The target is the molybdenum cofactor guanylyltransferase MobA from Pararhizobium.

Target sequence: MTSNLYRGAIRPPGFILAGGLSSRMGTPKALVRLGGVTLLERVATRLSPQVSRLHLNWNGDVPPSGLAGFEPISDETGGHAGPLAGILTAMRHVARVYPETSHVVTVPIDAPFFPLDLVASLEAGLKGADDIAIAFSRDVMHPVFGLWPVSITDDLADFLMRDEKRRVRSFIERHTMRRIDFPIGDAAGEELDPFVNVNTPQELADVEQMLVGERKAAP

Starting minibinder sequence: MSERFKEVLREFIHNLAFVFKAFKRFFQNGGKDTDDLSLDFFKKQFETRAEDAKRLIELEEEEQ

Here is the predicted structure of the unmutated complex.
């Protein structure tokens, strides 16, 4: 038995795995600006229309403010146990607060150009109530872009206690995974992978130059 | 009012406030569409908030 009648009318809740600890750029990555707008604001604006409710996983001392100033939901580990801890936080929150909800979607902060149909496509790939749906592009897994069944929350908690490396791929491999492939460059521009990361000062500078070019061309 | 309901209500309020903050920003920028903010974005958002409000009312009735 599944809640498979949630197509189109009821979207899953969504969590932004926003970190909150300092990045290599000296500021929490979510607060780094790209074209004048924080990565957190870009991700929040892009995910919000795809989910039933938007939630913020944040582990920093100072909560974000402004447009994306949601009340933070923090990991028990204080943000030092990697992305699986954030996924567990999302699953536990949904299990406790929204017991009729079967899945939660997560997105990271470091790829703010993810598809506008991300969540709909992940949902369409589900076949069973315990399936994980994961985004791929160019045959590359993007394991934090996932739609996670709440039913496996306890297994994730056990995995985090036992596995020294806490790799998202290793957890996924314990379960049924549905691979959802997303195209490159057909809708948003020929050479931009929608899952492109912004992790280094050079990558930030490169993307900023692309955004400046787009703004000048568009008016 | 249960602790769960209070949490659901608080999250409803935050998500509604997000839409109004986005709306304010959209018109402060001249009402011009972007990749993320457009009239279609707001149509979807207000439809979603209306469904969310219905679910909130149903939850309140169940807790009576």
């Amino acid at each position: 038995m599944t809640s498979n009648l949630y197509r189109g009318a009821i979207r899953p809740p969504g969590f932004i795995l926003a970190g909150g600890l300092s990045s290599r750029m000296g500021t929490p990555k979510a607060l780094v600006r790209l074209g004048g707008v924080t990565l957190l604001e870009r991700v929040a604006t892009r995910l919000s229309p795809q989910v039933s409710r938007l939630h913020l996983n944040w582990n920093g001392d100072v909560p974000p403010s402004g447009l994306a100033g949601f009340e933070p939901i923090s990991d028990e580990t204080g943000g030092h146990a990697g992305p699986l801890a954030g996924i567990l936080t999302a699953m536990r929150h949904v299990a406790r607060v929204y017991p009729e909800t079967s899945h939660v979607v997560t997105v990271p902060i470091d790829a703010p150009f993810f598809p506008l149909d991300l969540v709909a496509s992940l949902e369409a790939g589900l076949k069973g109530a315990d399936d994980i749906a994961i985004a791929f592009s160019r045959d590359v897994m993007h394991p934090v872009f996932g739609l996670w069944p709440v039913s496996i929350t306890d297994d994730l908690a056990d995995f985090l206690m036992r596995d020294e490396k806490r790799r998202v791929r290793s957890f996924i491999e314990r379960h049924t995974m549905r691979r959802i492939d997303f195209p490159i460059g057909d809708a948003a521009g020929e050479e931009l992978d929608p899952f492109v990361n912004v992790n280094t000062p050079q990558e930030l500078a490169d993307v900023e130059q692309m955004l400046v070019g787009e703004r000048k061309a568009a008016p | 009012m249960s602790e769960r309901f209070k949490e659901v209500l608080r999250e409803f309020i935050h998500n509604l406030a997000f839409v109004f903050k986005a709306f304010k920003r959209f018109f402060q920028n001249g009402g011009k569409d972007t990749d993320d903010l457009s009239l279609d974005f707001f149509k979807k958002q207000f439809e979603t908030r209306a469904e969310d409000a219905k679910r909130l009312i149903e939850l309140e009735e169940e807790e009576q």

All structures and outcomes here are computed predictions, not experimental measurements.

In the binder's second helix, Arg49 hydrogen-bonds to the backbone of target Ser52 and lies near the like-charged target Arg53, with which binder Asp52 forms a salt bridge. Would Arg49→Ile/Asp52→Asn be worth keeping?

Prediction: No, modelled binding declines sharply from the start. The variant has no reliable placement on the target. Losing both polar links may outweigh any relief from charge repulsion.

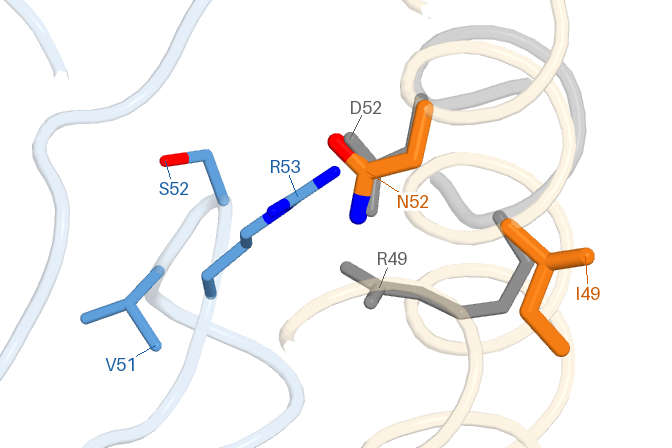
Arg49→Ile/Asp52→Asn overlaid on the earlier pose by target Val51, Ser52 and Arg53, with old side chains gray, new ones orange and target residues blue. Dashes in these pictures mark polar contacts in a single prediction; the discussion ignores those that don't recur across predictions.

Arg25, in the binder's first helix, pairs with target Glu41, as binder Asp52 does with target Arg53. Does Arg25→Val/Asp52→Trp improve or worsen binding?

Prediction: It greatly worsens expected binding, leaving the pose uncertain. Neither hydrophobic replacement can form a salt bridge, which plausibly loosens both helices from the target.

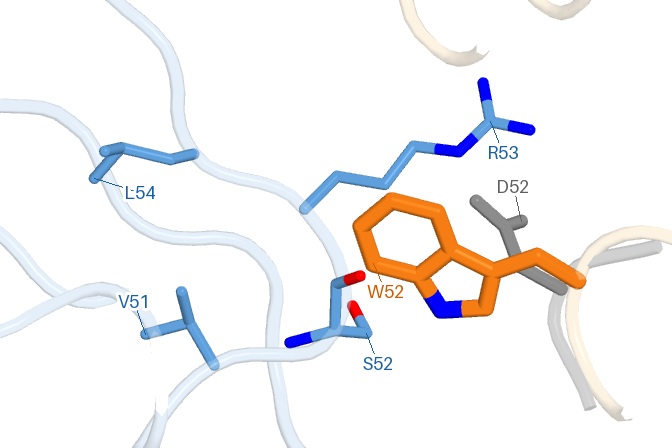
Asp52→Trp overlaid on the earlier pose by target Val51, Ser52, Arg53 and Leu54.

Binder Phe18 rests against target Ala44, Thr45, Ser48, Leu67 and Phe70, while binder Phe41, on the second helix, covers target Thr45 and Pro49. Would Phe18→Leu/Phe41→Val be an upgrade?

Prediction: No, a large computed downgrade, with no convincing complex. Shrinking both rings at once probably leaves too little nonpolar surface around target Thr45.

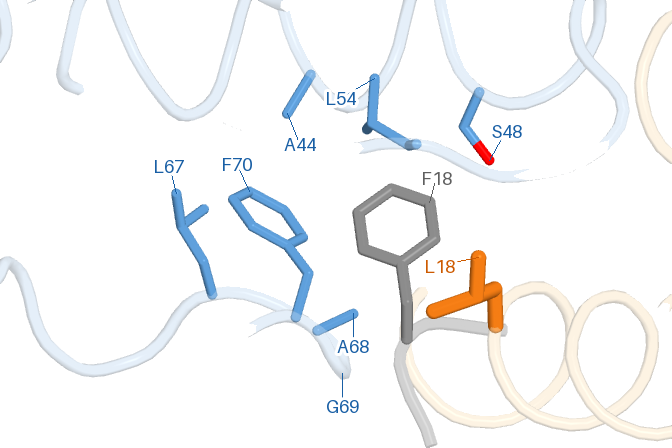
Phe18→Leu among target Ala44, Ser48, Leu54, Leu67 and Phe70.

Asp35, in the binder's loop, sits near the like-charged target Glu214, and second-helix Thr48 hydrogen-bonds to target Arg11. If Asp35→Glu/Thr48→Asn were adopted, would it be worth keeping?

Prediction: Yes, predicted binding improves, and this becomes the running best. Glu35 forms a salt bridge with target Arg46 and touches target Leu116. Asn48 retains the Arg11 bond, adds one to the backbone of target Val51 and meets target Ser52. The longer acid's reach and the amide's extra bond may both help.

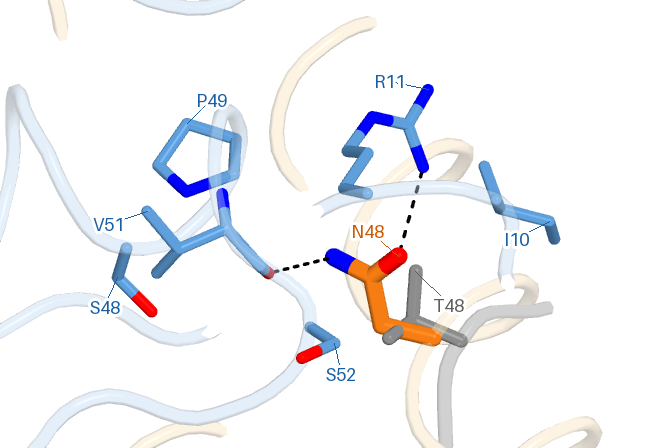
Thr48→Asn beside target Arg11, Val51 and Ser52.

Binder Glu7 pairs with target Arg96 and touches Val97 beside it; binder Asn15 bonds to the backbone of target Leu54. Binder Lys21 grazes target Ala68, and binder Asp52 pairs with target Arg53. Does Glu7→Trp/Asn15→Gln/Lys21→Met/Asp52→Tyr help or hurt?

Prediction: It hurts modelled binding badly, and no dependable pose emerges. Trading two salt bridges for bulky rings is a likely cost, though no single substitution can be blamed.

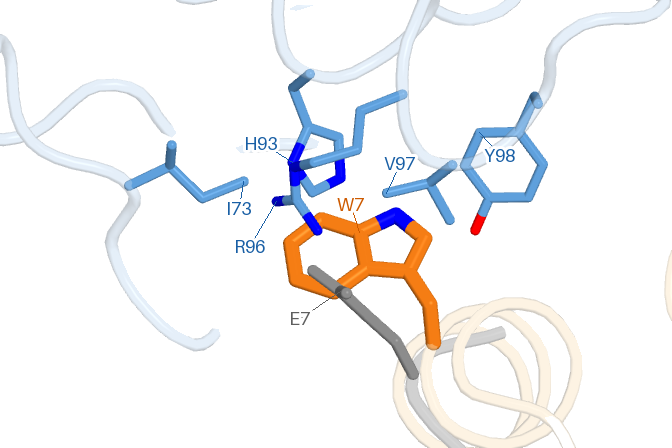
Glu7→Trp overlaid on the earlier pose by target His93, Arg96, Val97 and Tyr98.

Binder Asn15 lies against target Arg53 and Leu54, bonding to the latter's backbone, and binder Phe18 fills the neighbouring, largely nonpolar patch. Suppose Asn15→Asp/Phe18→Met were swapped in. Would that be an upgrade?

Prediction: No, a steep downgrade in expected binding, with the placement unresolved. Aspartate lacks the amide's hydrogen-bond donor, so the backbone link may be lost just as a flexible chain replaces the ring.

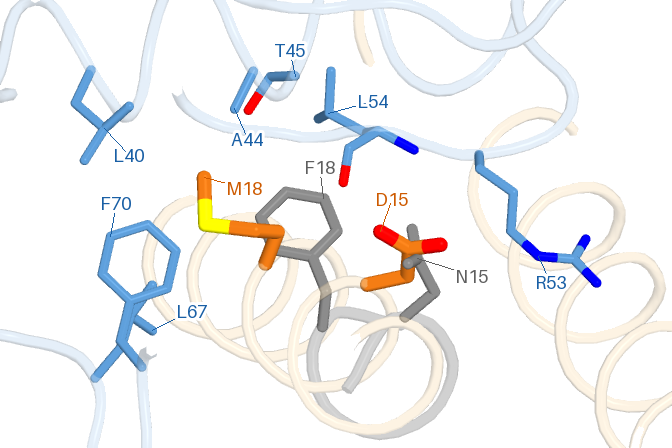
Asn15→Asp/Phe18→Met near target Ala44, Arg53, Leu54 and Phe70.

Leu37, in the binder's loop, only brushes target Thr45, and second-helix Glu58 has no consistent partner on the target. Would Leu37→His/Glu58→Tyr be worth adopting?

Prediction: No, computed binding falls sharply, and the variant cannot be placed with confidence. The sparse contacts of these positions do not explain the loss.

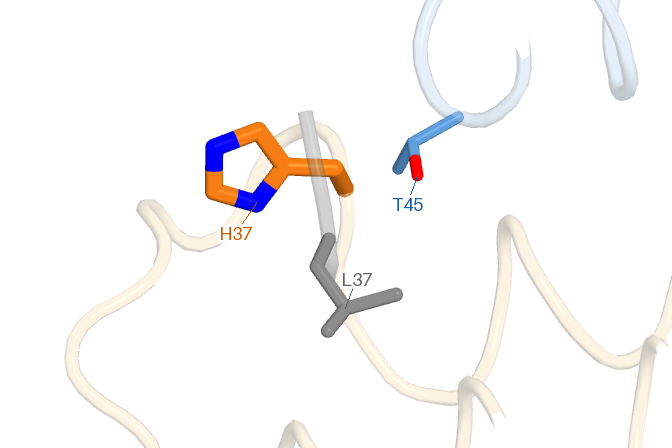
Leu37→His overlaid on the earlier pose by target Thr45.

On the first helix, Arg4 engages target Val97, Pro99 and Glu100, Arg10 grazes target Glu71, Glu11 hydrogen-bonds to target His93 and Tyr98, and Phe18 occupies the nonpolar patch. Does Arg4→Gln/Arg10→Lys/Glu11→Asp/Phe18→Ile improve or worsen binding?

Prediction: It worsens predicted binding greatly. Lys10 and Asp11 preserve the old contacts, but Gln4 keeps only a backbone bond to target Val97, and Ile18 touches only target Leu54 and Phe70. The lost salt bridge to target Glu100 and the thinner packing are plausible causes.

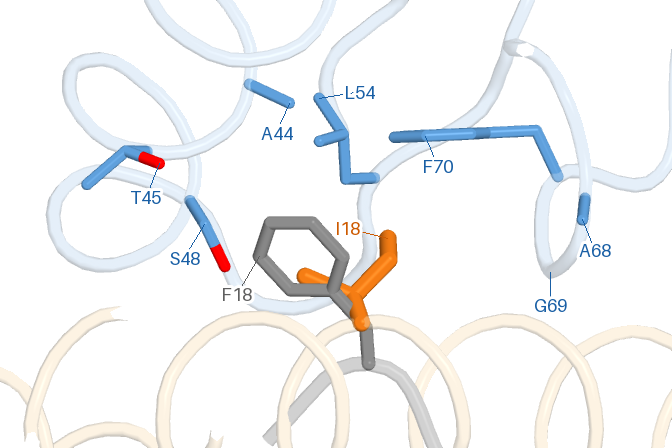
Phe18→Ile among target Ala44, Thr45, Leu54 and Phe70.

On the second helix, Phe41 covers target Thr45 and Pro49, and Glu47 pairs with target Arg11. Would swapping in Phe41→Ile/Glu47→Val be an upgrade?

Prediction: No, a major modelled downgrade, without a trustworthy pose. Isoleucine may not span the surface the ring covers, valine forfeits the salt bridge, and two beta-branched residues could also weaken the helix.

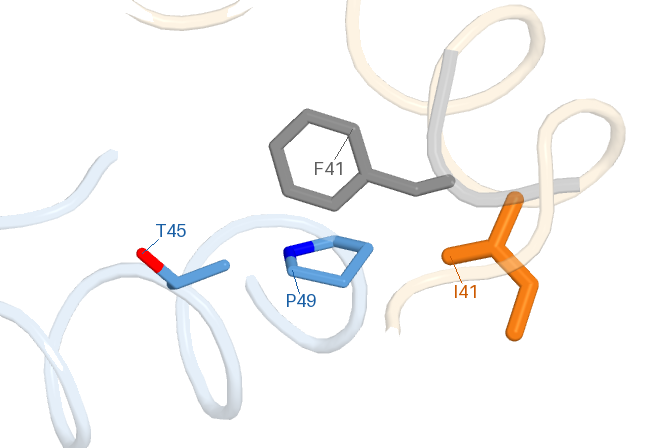
Phe41→Ile overlaid on the earlier pose by target Thr45 and Pro49.

The binder's loop acids Glu35 and Asp36 both form salt bridges with target Arg46. If Glu35→Asp/Asp36→Ser were adopted, would it be worth keeping?

Prediction: No, expected binding drops steeply. Asp35 pairs with target Arg42 instead, and Ser36 rests on target Thr45. Neither holds Arg46, suggesting that this target arginine is an important anchor for the loop.

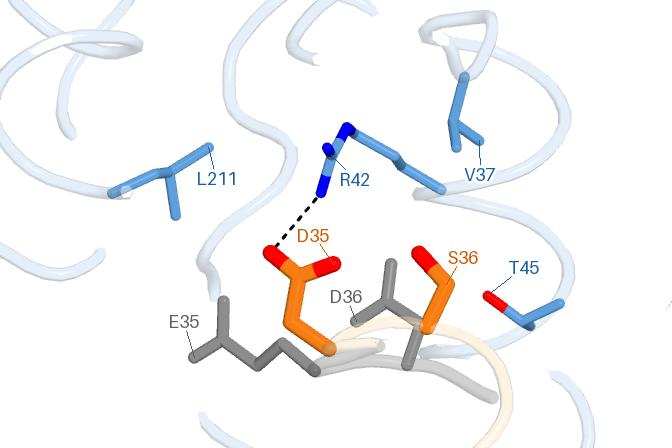
Glu35→Asp/Asp36→Ser near target Val37, Arg42 and Thr45, with the old binder overlaid on the new pose.

Binder Glu11 bonds to target His93 and Tyr98, and binder His14 lies along target Gly69, Phe70 and Glu71, bonding to the glycine's backbone. On the second helix, Gln45 bonds to target Ser48, while Arg55 pairs with target Glu100 near target Arg53. Does Glu11→Asp/His14→Phe/Gln45→Thr/Arg55→Tyr improve or worsen binding?

Prediction: It improves computed binding, and all four substitutions join the running best. Asp11 keeps both hydrogen bonds and touches target His55, Phe14 covers the same stretch as histidine, and binder Thr45 meets target Ser48 and Pro49. Tyr55 lies against target Tyr98 and bonds to target Glu100. Added packing and less repulsion near Arg53 may share the credit.

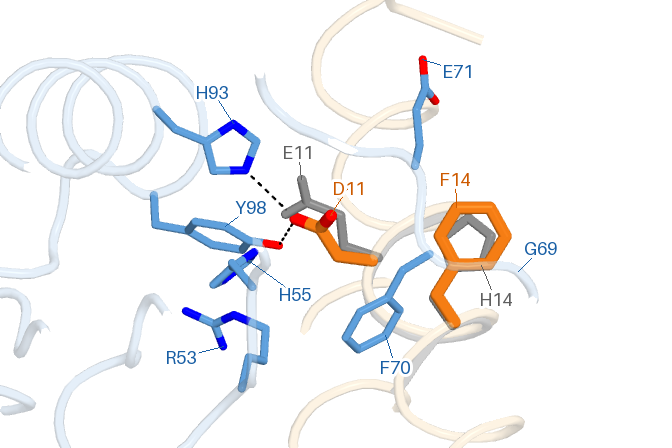
Glu11→Asp/His14→Phe beside target His55, Gly69, Phe70, Glu71, His93 and Tyr98.

Binder Phe18 now contacts target Ala44, Thr45, Ser48, Leu54 and Leu67, and binder Asp36 still pairs with target Arg46. Would Phe18→Val/Asp36→Glu be an upgrade?

Prediction: No, more of a wash in modelled binding, so the running best stands. Glu36 preserves the salt bridge, and Val18 touches target Ala44, Leu54 and Phe70. Binder Phe14 gains contact with target His55 and Leu56, perhaps offsetting the smaller side chain.

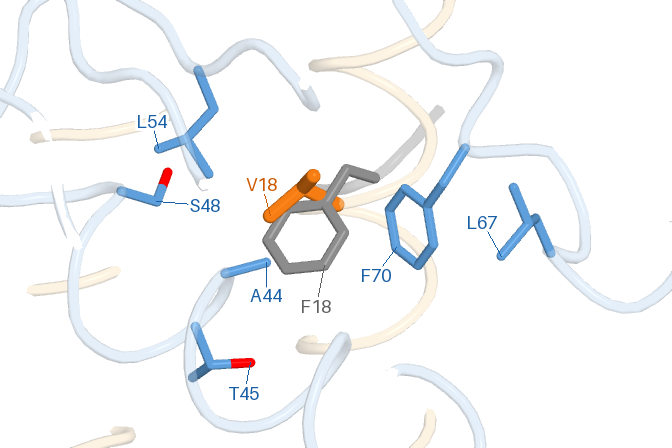
Phe18→Val among target Ala44, Leu54, Leu67 and Phe70.

Binder Lys44, on the second helix, touches target Pro49 near the like-charged target Arg11, while binder Phe18 sits in its patch. Would Phe18→Val/Lys44→Ile be worth keeping?

Prediction: Not especially; predicted binding barely changes, and neither substitution is kept. Ile44 still meets Pro49, and Val18 touches target Ala44 and Leu54. This second neutral result with valine suggests that position 18 can do without a ring, at least alongside binder Phe14.

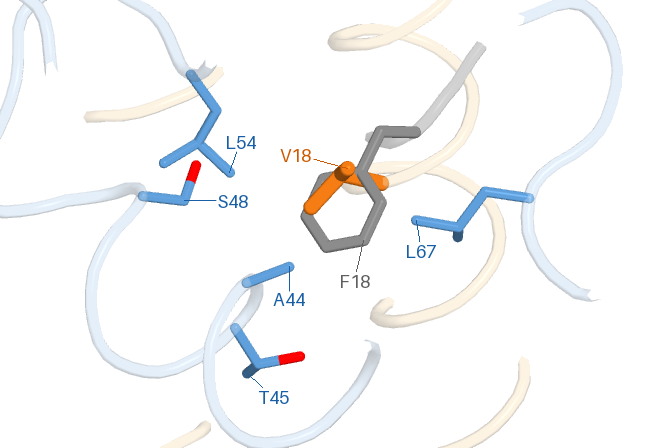
Phe18→Val among target Ala44, Thr45, Ser48, Leu54 and Leu67.

Binder Asp40 makes no lasting target contact, whereas its neighbour Phe41 lies over target Thr45, Ser48 and Pro49. Does Asp40→Glu/Phe41→Trp help or hurt?

Prediction: Neither; computed binding looks unchanged, and the running best stays. Glu40 remains unengaged, while Trp41 covers the same residues and bonds to the backbone of target Thr45. The site seems to accept a larger ring without rewarding it.

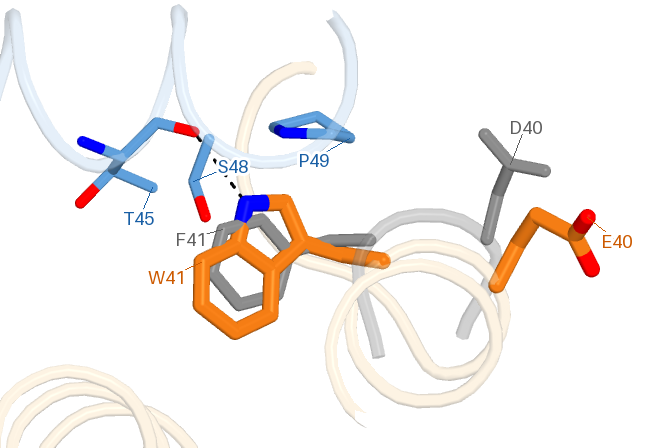
Asp40→Glu/Phe41→Trp by target Thr45, Ser48 and Pro49.

Thr34, in the binder's loop, has no regular target partner, and binder Asp52 pairs with target Arg53. Suppose Thr34→Trp/Asp52→Gln were swapped in. Would that be an upgrade?

Prediction: No, expected binding is about level, and the variant is set aside. Trp34 reaches target Val37, Thr45 and Leu67, while Gln52 only skims target Ser52 and Arg53. New packing may balance the lost salt bridge, or that bridge may matter little here.

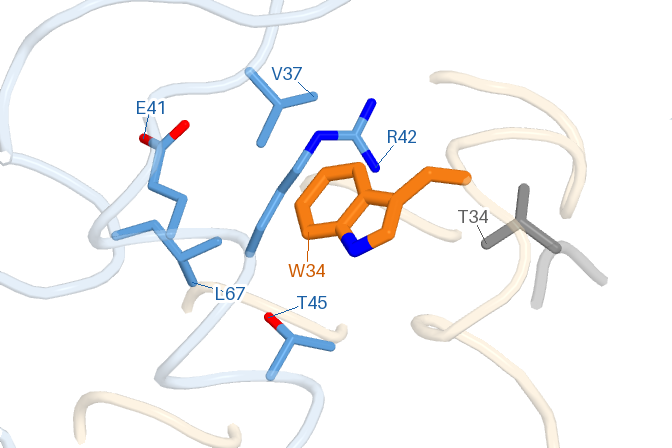
Thr34→Trp near target Val37, Thr45 and Leu67, with the old binder overlaid on the new pose.

Binder Arg4 bonds to the backbone of target Val97, touches target Pro99 and pairs with target Glu100; binder Glu7 pairs with target Arg96. Would Arg4→Asn/Glu7→Asn be worth adopting?

Prediction: No, modelled binding declines sharply. Asn4 hardly reaches the target, and Asn7 merely rests on target Val97. With both salt bridges gone, the short, neutral amides probably leave this end of the first helix poorly secured.

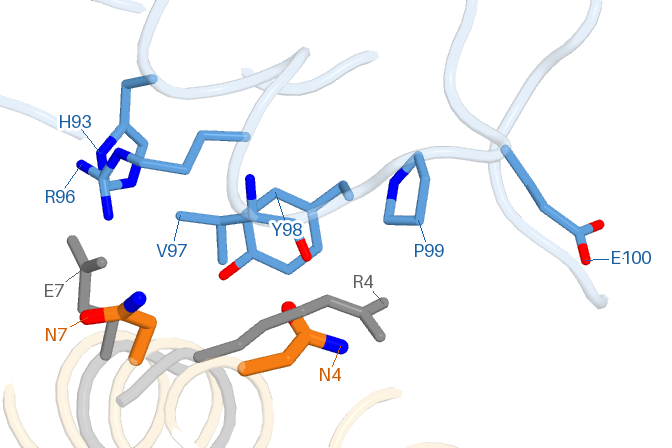
Arg4→Asn/Glu7→Asn beside target Arg96, Val97, Pro99 and Glu100.

Binder Arg4 holds target Val97, Pro99 and Glu100, and binder Phe41 covers target Thr45, Ser48 and Pro49. Does Arg4→Gln/Phe41→Trp improve or worsen binding?

Prediction: It worsens predicted binding. Trp41 again bonds to the backbone of target Thr45, but Gln4 disengages, the binder shifts, and its Glu7 loses the bridge to target Arg96. Since Trp41 is tolerated alongside Glu40, losing Arg4 is the likelier cause.

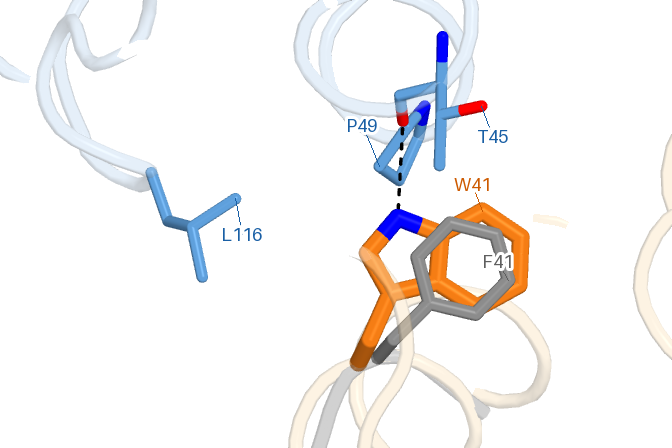
Phe41→Trp near target Thr45, Pro49 and Leu116, with the old binder overlaid on the new pose.

The best design overall carries Glu11→Asp/His14→Phe/Asp35→Glu/Gln45→Thr/Thr48→Asn/Arg55→Tyr. Its interface is confidently modelled, and it is predicted to bind far better than the start.

Final sequence: MSERFKEVLRDFIFNLAFVFKAFKRFFQNGGKDTEDLSLDFFKKTFENRAEDAKYLIELEEEEQ

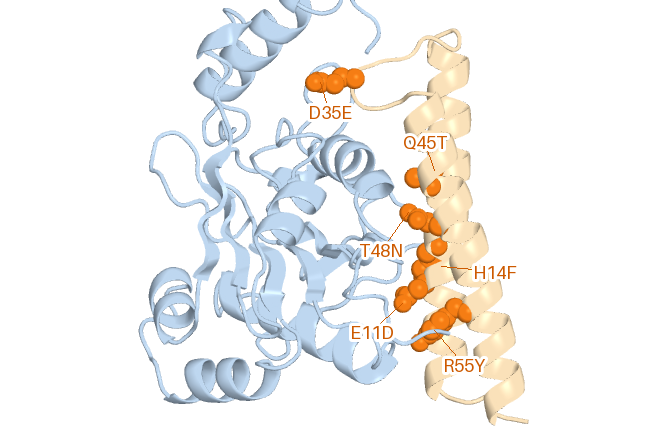
The whole final complex, with the target pale blue, the binder pale orange and side chains that differ from the start as orange spheres.

The predictions favor a binder with charged anchors around a packed centre. On the first helix, they favor Arg4 reaching target Val97 and Glu100, and Glu7 facing target Arg96. Further along, the best design has an acid at 11 for target His93 and Tyr98, a ring at 14 over target Gly69 to Glu71, and Asn15 for the backbone of target Leu54. Position 18 appears to suit a hydrophobic side chain: phenylalanine serves, as does valine in the later variants.

In the loop, the predictions favor two acids directed at target Arg46, with glutamate at 35 and either acid at 36. On the second helix, they favor an aromatic residue at 41 over target Thr45 and Pro49. Binder Thr45 against target Ser48, Asn48 at the backbone of target Val51, and Tyr55 against target Tyr98 and Glu100 all belong to improved variants, though none is tested alone.

The changes to avoid are neutral amides at 4, loss of the loop's hold on target Arg46, and smaller branched side chains at 41. Replacing binder Glu7, Asn15, Arg25 or Leu37, or putting a bulky ring at 52, also accompanies large predicted losses, although other substitutions in those variants may share the blame.